The surface this nanobody covers belongs to an N-acetyltransferase from Rhodobacterales. It spans a helical patch of acidic and hydrophobic side chains, the face of several strands, and loops rich in charged and aromatic residues.

The target's sequence is: MKCQIDYADPTHPQITELLRQSHNLMDELFPDETNNYLEIEALLDKAVHFFAAQDINGKYVGCGAFVLFSDYAEIKSMFVDPNYRGKRIGDALLVHMLGTMADNSVPVVRLETGTLLKSALNLYRKHGFQYCDAFAHYTENNYSVFMEKKLII

The starting nanobody is: EVQLVESGGGVVQPGGSLRLSCAASGFTFGDYAMSWVRQAPGKGPEWVSSIFAGGTATLYADSVKGRFTISRDNSKNTLYLQMNSLRPEDTALYYCARDIILLGIGQPVHYITHSSQGTLVTVSS

Predicted structure:
């Protein structure tokens, strides 16, 4: 499926609905008290590069973000509308973000995701991510998986 | 150049109160999350509290919940920490920081990008 990927406003109503759906899935799989407005607050930080995918009609059908640190970037908030799965929208978002990281001379990209998020794990492995230890202030636990990809050889 | 300058530290008896301030310059203060971090003598840094750029979402370490209140005034580029019901174990060097807060599956993850020098808070009888 052809889609347009650009920087986007995480407060747009269609995007907040995508983030709400993502949050509901996380609540089902990993119960917590974090709500959708707290995640949006984190995405408004200027260190966050937030992207969304639009279909031909301009409907937002997926999103993803990365945070640029001094020595690596971290992917966050990847989600694709379930009705648009199997159309490679996640691949397009990831490829776009990896390209933007390369343009910023990012040496390595890392992420934390859930052990139960099999489609996300498959997407990242397909694009050359490898499992790694918990990084930064993350701690190892039984519900998180950590992955990385070197962008500069 | 990012600059963070804190003030308001001192000596107080257990059960007392102090208010810390942190003046920010060299960046658009209202665009970034801010945090307080403390370091007790002989210990590593301990995250205390965070406030997101919009000023309404806050996070607290369990050790300070209900006693400390973080706030910000974006029109004055100032971060605050109101510390009430102080205990001897709150004795530490307190510093403010510009923070990138990532909300993962479990607990929030903090990436401190810039920090102040710190102000000493001593709680003793």
């Amino acid at each position: 499926m052809k889609c347009q990927i650009d920087y986007a406003d995480p407060t747009h109503p269609q995007i907040t609905e995508l983030l709400r759906q993502s949050h509901n899935l996380m609540d089902e799989l990993f119960p917590d008290e974090t709500n959708n407005y707290l995640e949006i607050e984190a995405l408004l930080d200027k260190a966050v590069h937030f992207f969304a995918a639009q279909d031909i009609n301009g409907k937002y059908v997926g999103c993803g973000a990365f945070v640029l640190f001094s020595d690596y970037a971290e992917i966050k908030s990847m989600f694709v509308d379930p009705n648009y799965r199997g159309k490679r929208i996640g691949d397009a978002l990831l490829v776009h973000m990896l390209g933007t990281m390369a343009d910023n001379s990012v040496p390595v990209v890392r992420l934390e995701t859930g052990t139960l998020l099999k489609s996300a794990l498959n997407l990242y492995r397909k694009h050359g991510f490898q499992y790694c230890d918990a990084f930064a202030h993350y701690t190892e636990n039984n519900y998180s998986v950590f992955m990385e990809k070197k962008l500069i050889i | 150049e990012v600059q963070l300058v804190e003030s308001g530290g001192g000596v107080v008896q257990p059960g007392g109160s102090l208010r810390l301030s942190c003046a920010a310059s060299g960046f658009t203060f209202g665009d970034y999350a801010m945090s307080w971090v403390r370091q007790a003598p002989g210990k590593g840094p301990e995250w205390v509290s965070s406030i997101f750029a919009g000023g309404t979402a806050t996070l607290y370490a369990d050790s300070v919940k209900g006693r400390f209140t973080i706030s910000r005034d974006n029109s004055k580029n100032t971060l605050y920490l109101q510390m009430n019901s102080l205990r001897p174990e709150d004795t530490a060097l307190y510093y403010c920081a510009r923070d990138i807060i990532l909300l993962g599956i479990g607990q929030p993850v903090h990436y401190i990008t810039h920090s102040s020098q710190g102000t000493l808070v001593t709680v003793s009888s």

Numbering runs sequentially along each chain and follows no antibody scheme. All structures and binding effects here are computed, so they are plausible estimates rather than measurements.

At the start, the binder's CDR1 loop meets target D45 and K46, CDR2 lies against the helix at target E41 and A42, and the long CDR3 reaches across the strands and neighbouring loops. Each variant is made from the template, the best design so far, and replaces it only after a predicted gain.

What does A33Q do in CDR1, where alanine's backbone hydrogen-bonds to target D45? It gives a predicted loss, and the nanobody can no longer be placed reliably. With the backbone so near the target, there may be little room for glutamine.

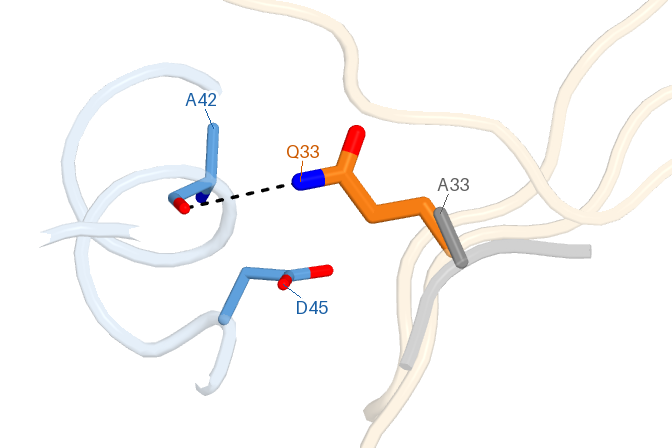
A33Q beside target A42 and D45, with the old side chain in gray, the new one in orange and target residues in blue. Throughout, dashed lines are the polar contacts of just the one model drawn; the text goes by what most predictions agree on, which may be fewer bonds.

Binder F52, in CDR2, rests against target E41 and A42, so how does F52R fare? The result is a predicted loss, with no dependable pose. Arginine could in principle pair with the glutamate, but a flat ring probably covers this helix better.

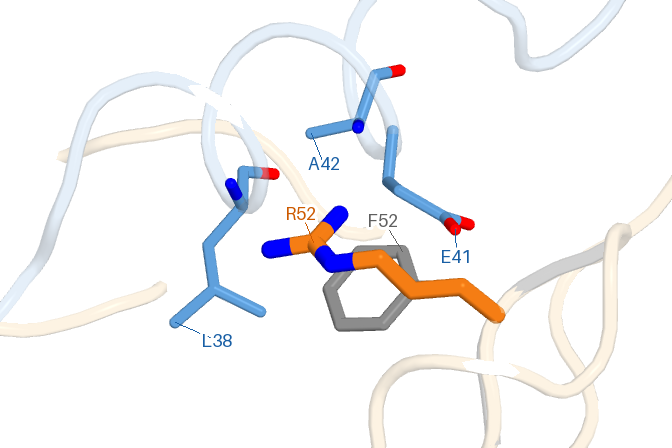
F52R overlaid on the template's pose, near target L38, E41 and A42.

What follows from V109T, where the CDR3 valine touches target H137 and Y138? A predicted loss follows, and the binding mode becomes uncertain. Threonine keeps the shape but trades a methyl for a hydroxyl, which may be costly to bury against these rings.

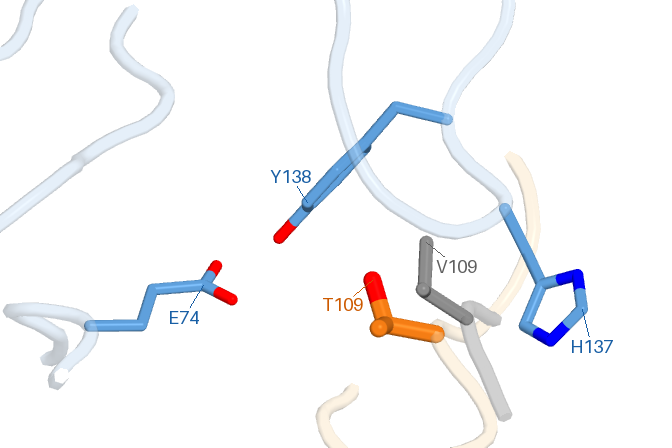
V109T overlaid on the template's pose, near target E74, H137 and Y138.

How does Y32W affect CDR1, where tyrosine lies against target K46? This mutation is a predicted loss and leaves no trustworthy contacts to inspect. The bulkier indole may fit poorly beside the lysine.

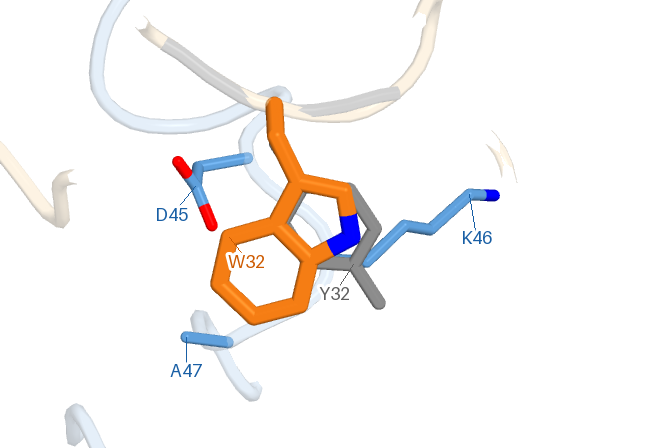
Y32W overlaid on the template's pose, near target D45, K46 and A47.

Binder Y111, late in CDR3, leans on target F69, so what comes of Y111M? The predicted loss is large, and the complex has no convincing arrangement. In this template, contact between the two rings may help seat the loop.

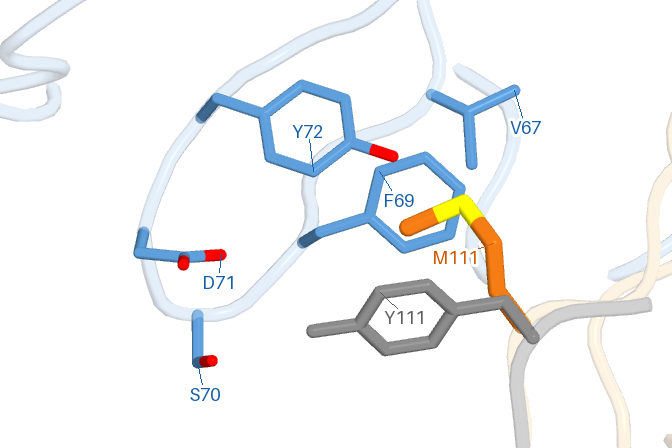
Y111M overlaid on the template's pose, near target V67, F69 and Y72.

What if F52T puts a small polar residue where the ring covers target E41 and A42? The variant shows a predicted loss, and its placement is doubtful. Together with the arginine result, this suggests that the helix favors a broad nonpolar partner.

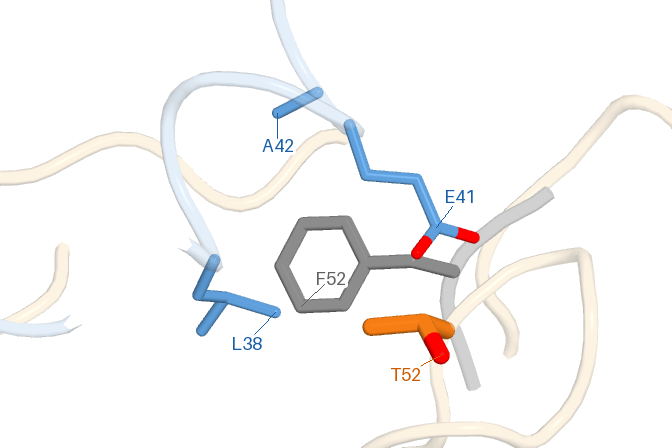
F52T beside target L38, E41 and A42.

How does Y111R do, exchanging the ring on target F69 for a positive charge? It brings a large predicted loss, without a reliable pose. Arginine can stack on aromatic rings, but partly burying its charge here may cost more than stacking returns.

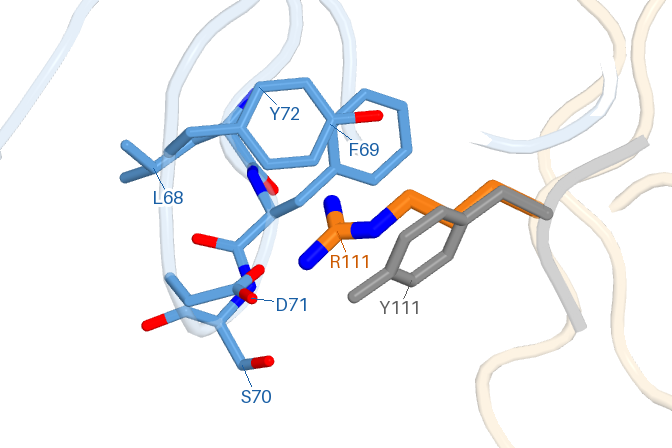
Y111R overlaid on the template's pose, near target F69, D71 and Y72.

What happens when Y32F removes just the hydroxyl from the tyrosine touching target K46? There is a predicted loss, and the nanobody's position becomes unclear. Since tryptophan also falls short, tyrosine's combination of size and polarity seems to matter, though the contacts show no role for its hydroxyl.

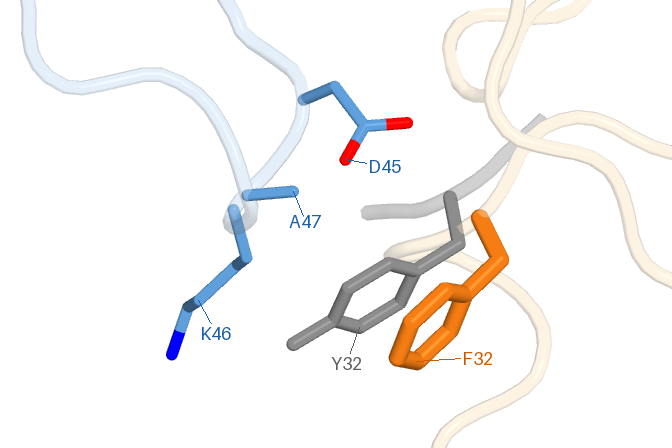
Y32F beside target D45, K46 and A47.

Binder L102, in CDR3, sits on target V67, F69 and E74, so what does L102D do? It causes a large predicted loss, and no credible pose emerges. Aspartate probably suffers both from facing hydrophobic side chains and from repelling the glutamate.

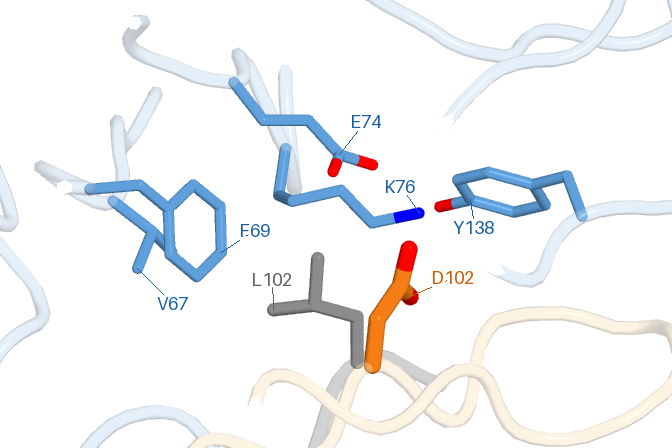
L102D overlaid on the template's pose, near target V67, F69, E74 and K76.

What about V109W, which greatly enlarges the residue against target H137 and Y138? Predicted binding is essentially unchanged, so valine stays. The pose shifts and tryptophan meets target F69, A136 and H137, while binder I100 leaves target V67 and binder I105 loses its packing and backbone bond with target E112. The new contacts may simply offset those given up.

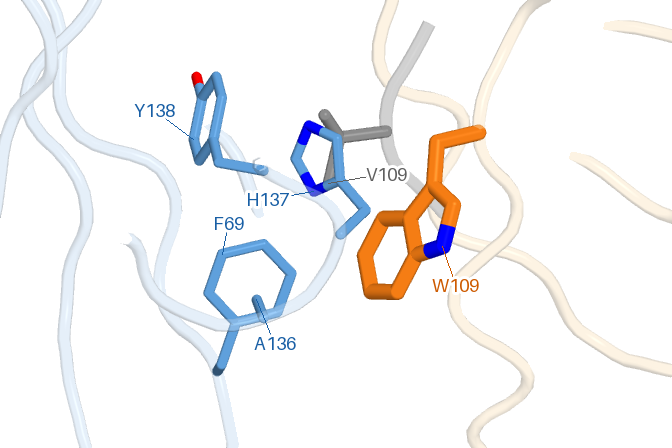
V109W among target F69, A136, H137 and Y138.

How does H110Q+Y111I fare, given that histidine's backbone bonds to target H137 and tyrosine touches target F69? The pair produces a large predicted loss and cannot be positioned with confidence. Branched isoleucine may replace the ring poorly, but neither mutation can be blamed separately.

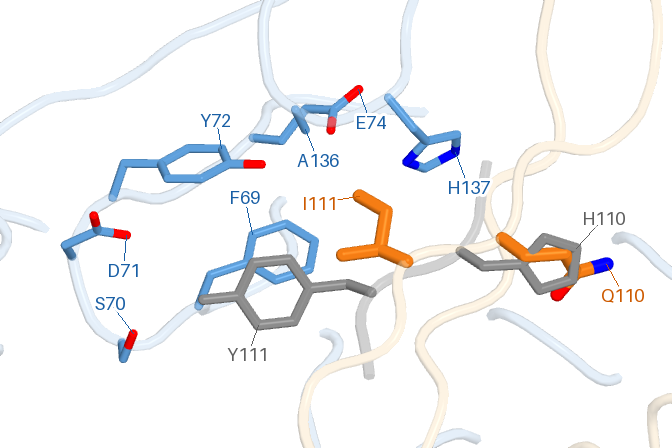
H110Q+Y111I near target F69, Y72, A136 and H137.

What does T56S change in CDR2, where threonine hydrogen-bonds to target E41? It yields a predicted gain and becomes the template. Serine makes no lasting target contact, while binder Y111 gains a hydrogen bond to target Y72 and binder I100 loses touch with target V67. The benefit may come indirectly, from a small resettling of the interface.

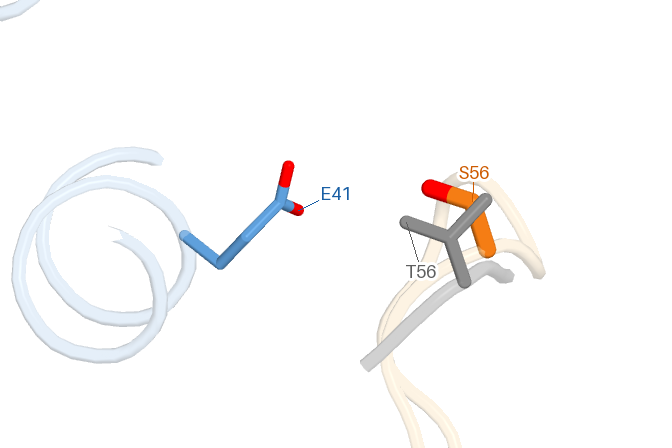
T56S beside target E41.

Binder P108, in CDR3, has no persistent target contact, so what comes of P108E? A predicted gain carries this mutation into the template. Glutamate finds no steady partner either, but binder D31 gains a backbone-to-backbone hydrogen bond with target K46, binder S56 bonds to target E41, and the backbone bond from binder A33 to target D45 appears again. Binder H110 loses its bond to target H137. Removing proline's constraint may let the loops settle differently.

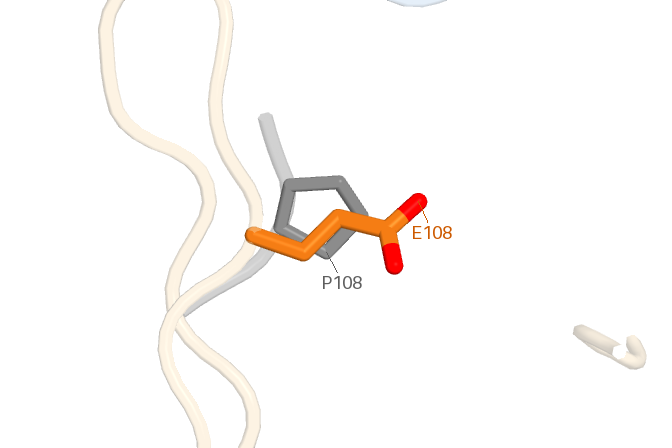
P108E, with no target residue close enough to be drawn.

What is the effect of Q107T, where the CDR3 glutamine lies on target Y138 and hydrogen-bonds to target T139, including its backbone? The effect is a large predicted loss. Threonine still touches Y138 but makes no bonds to T139, probably because it is too short. Renewed contacts from binder L102 to target V67 and from binder H110 to target H137 do not compensate.

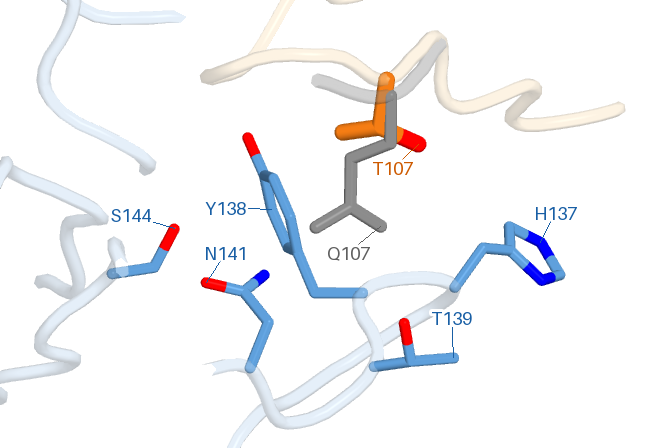
Q107T beside target H137, Y138, T139 and N141.

How does F29I play out, at a CDR1 position with no steady target contact? It gives a predicted gain and joins the template. Isoleucine also stays off the target, but binder D31 forms a salt bridge with target K46, binder A53 meets target D45, and the backbone of binder G55 bonds to target E41. Repacking within the nanobody may reposition CDR1 and CDR2.

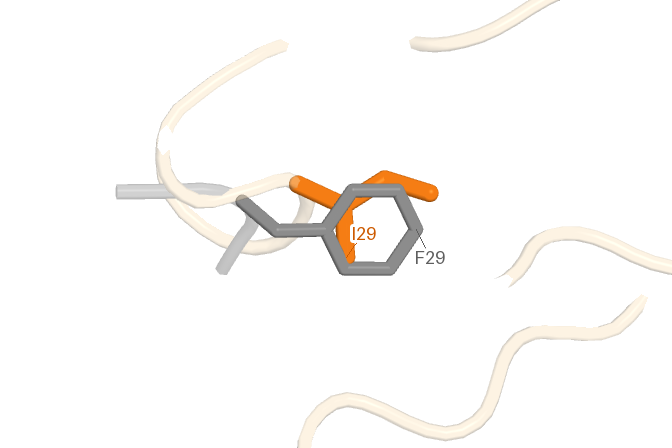
F29I, with no target residue near enough to appear.

What does E108L+Y111M do, when glutamate has no steady partner and tyrosine now touches target F69 and A136 and hydrogen-bonds to target E74? The pair brings a predicted gain and makes the new template. Leucine rests on target N35 and methionine on target F69, A136 and H137, while binder L102 loses contact with target E74. Y111M alone is a large predicted loss in the starting design, so its effect likely depends on the leucine or the intervening mutations. Neither member of the pair can take sole credit.

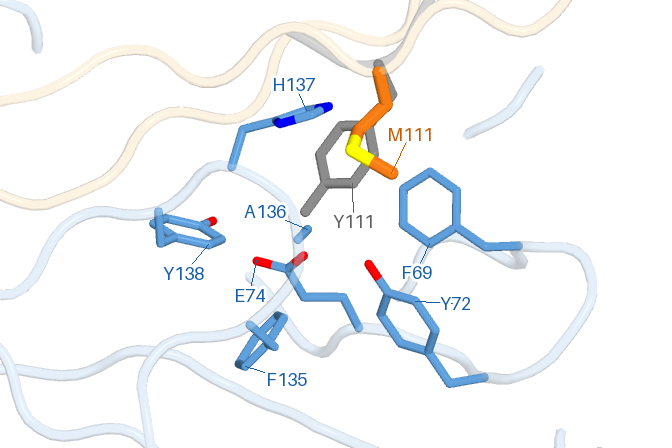
Y111M among target F69, Y72, E74, A136 and H137.

What follows from L102N+G104N in CDR3, where leucine touches target F69 and glycine grazes target E33, K76, E112 and Y138? This variant suffers a large predicted loss. Binder N102 only brushes target V67, F69, E74 and K76, and binder N104 skims target H137 and Y138. Binder L103 loses its backbone bond to target K76, and binder I105 loses its backbone bond to target E112 and its contact with target M26. Polarity at 102, as with aspartate, or the loss of glycine's flexibility could each unseat the loop.

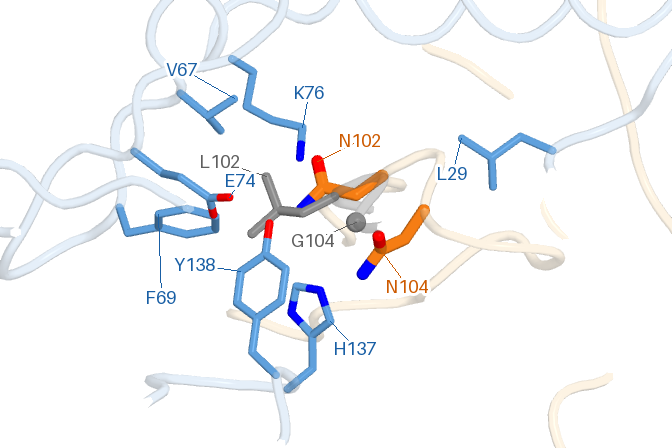
L102N+G104N near target V67, F69, E74, K76, H137 and Y138.

How does I105F fare, where the CDR3 isoleucine nestles among target M26, F30, E112 and Y143, with backbone bonds to target E112 and N141? Predicted binding stays about level, and the template keeps isoleucine. Phenylalanine retains those contacts and also reaches target T113, G114 and S144. The pocket apparently has room to spare, but the contacts do not explain why filling it adds no clear benefit.

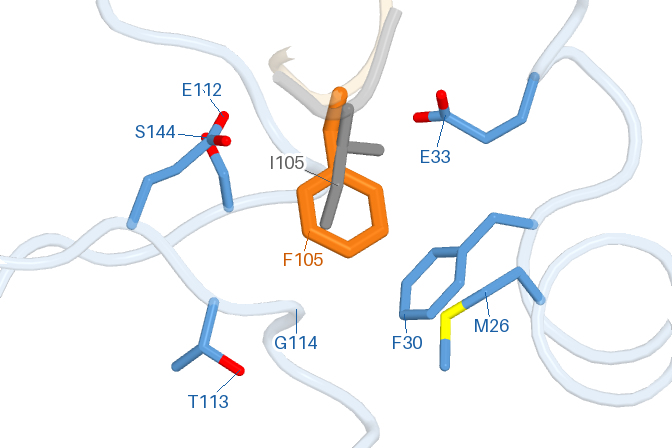
I105F among target M26, F30, E112, T113, G114 and S144.

The best design overall is F29I+T56S+P108L+Y111M, with position 108 reaching leucine by way of glutamate. It represents a large predicted gain over the start, and its interface is modelled with confidence.

Its sequence is: EVQLVESGGGVVQPGGSLRLSCAASGFTIGDYAMSWVRQAPGKGPEWVSSIFAGGSATLYADSVKGRFTISRDNSKNTLYLQMNSLRPEDTALYYCARDIILLGIGQLVHMITHSSQGTLVTVSS

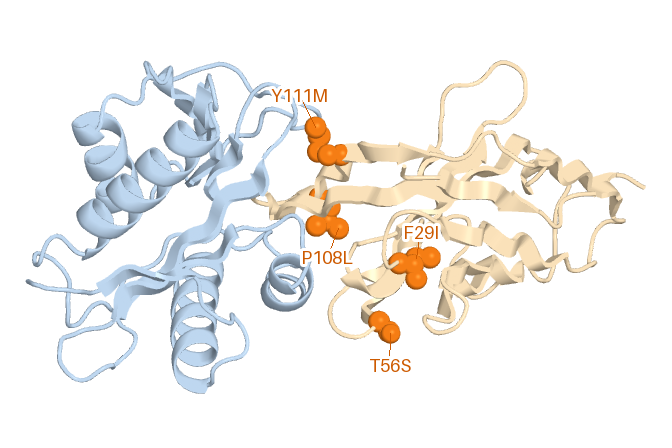
The whole final complex, with the target in pale blue, the binder in pale orange and side chains that differ from the start as orange spheres.

Against this target, the predictions favor a largely hydrophobic CDR3 held in place by hydrogen bonds. Binder I100 and L102 cover the patch around target F69, binder L103 lies on target L38 and E39, and binder position 105 takes isoleucine or phenylalanine beside target M26 and F30. The loop's backbone bonds to target E33, K76, E112 and N141, while binder Q107 supplies a polar side chain long enough to reach target T139. Binder position 109 does best with a hydrophobic residue against target H137, and binder L108 and M111 are favored as a pair, facing target N35 and F69 respectively.

In the other loops, the predictions favor binder D31 and Y32 against target K46, a small residue at binder position 33 beside target D45, and the ring of binder F52 on the helix at target E41 and A42. Binder I29 and S56 appear to help indirectly. The changes to avoid in the binder are polar or charged residues at 52 and 102, threonine at 107 or 109, other aromatics at 32, glutamine at 33, and replacing Y111 in an otherwise unchanged starting design.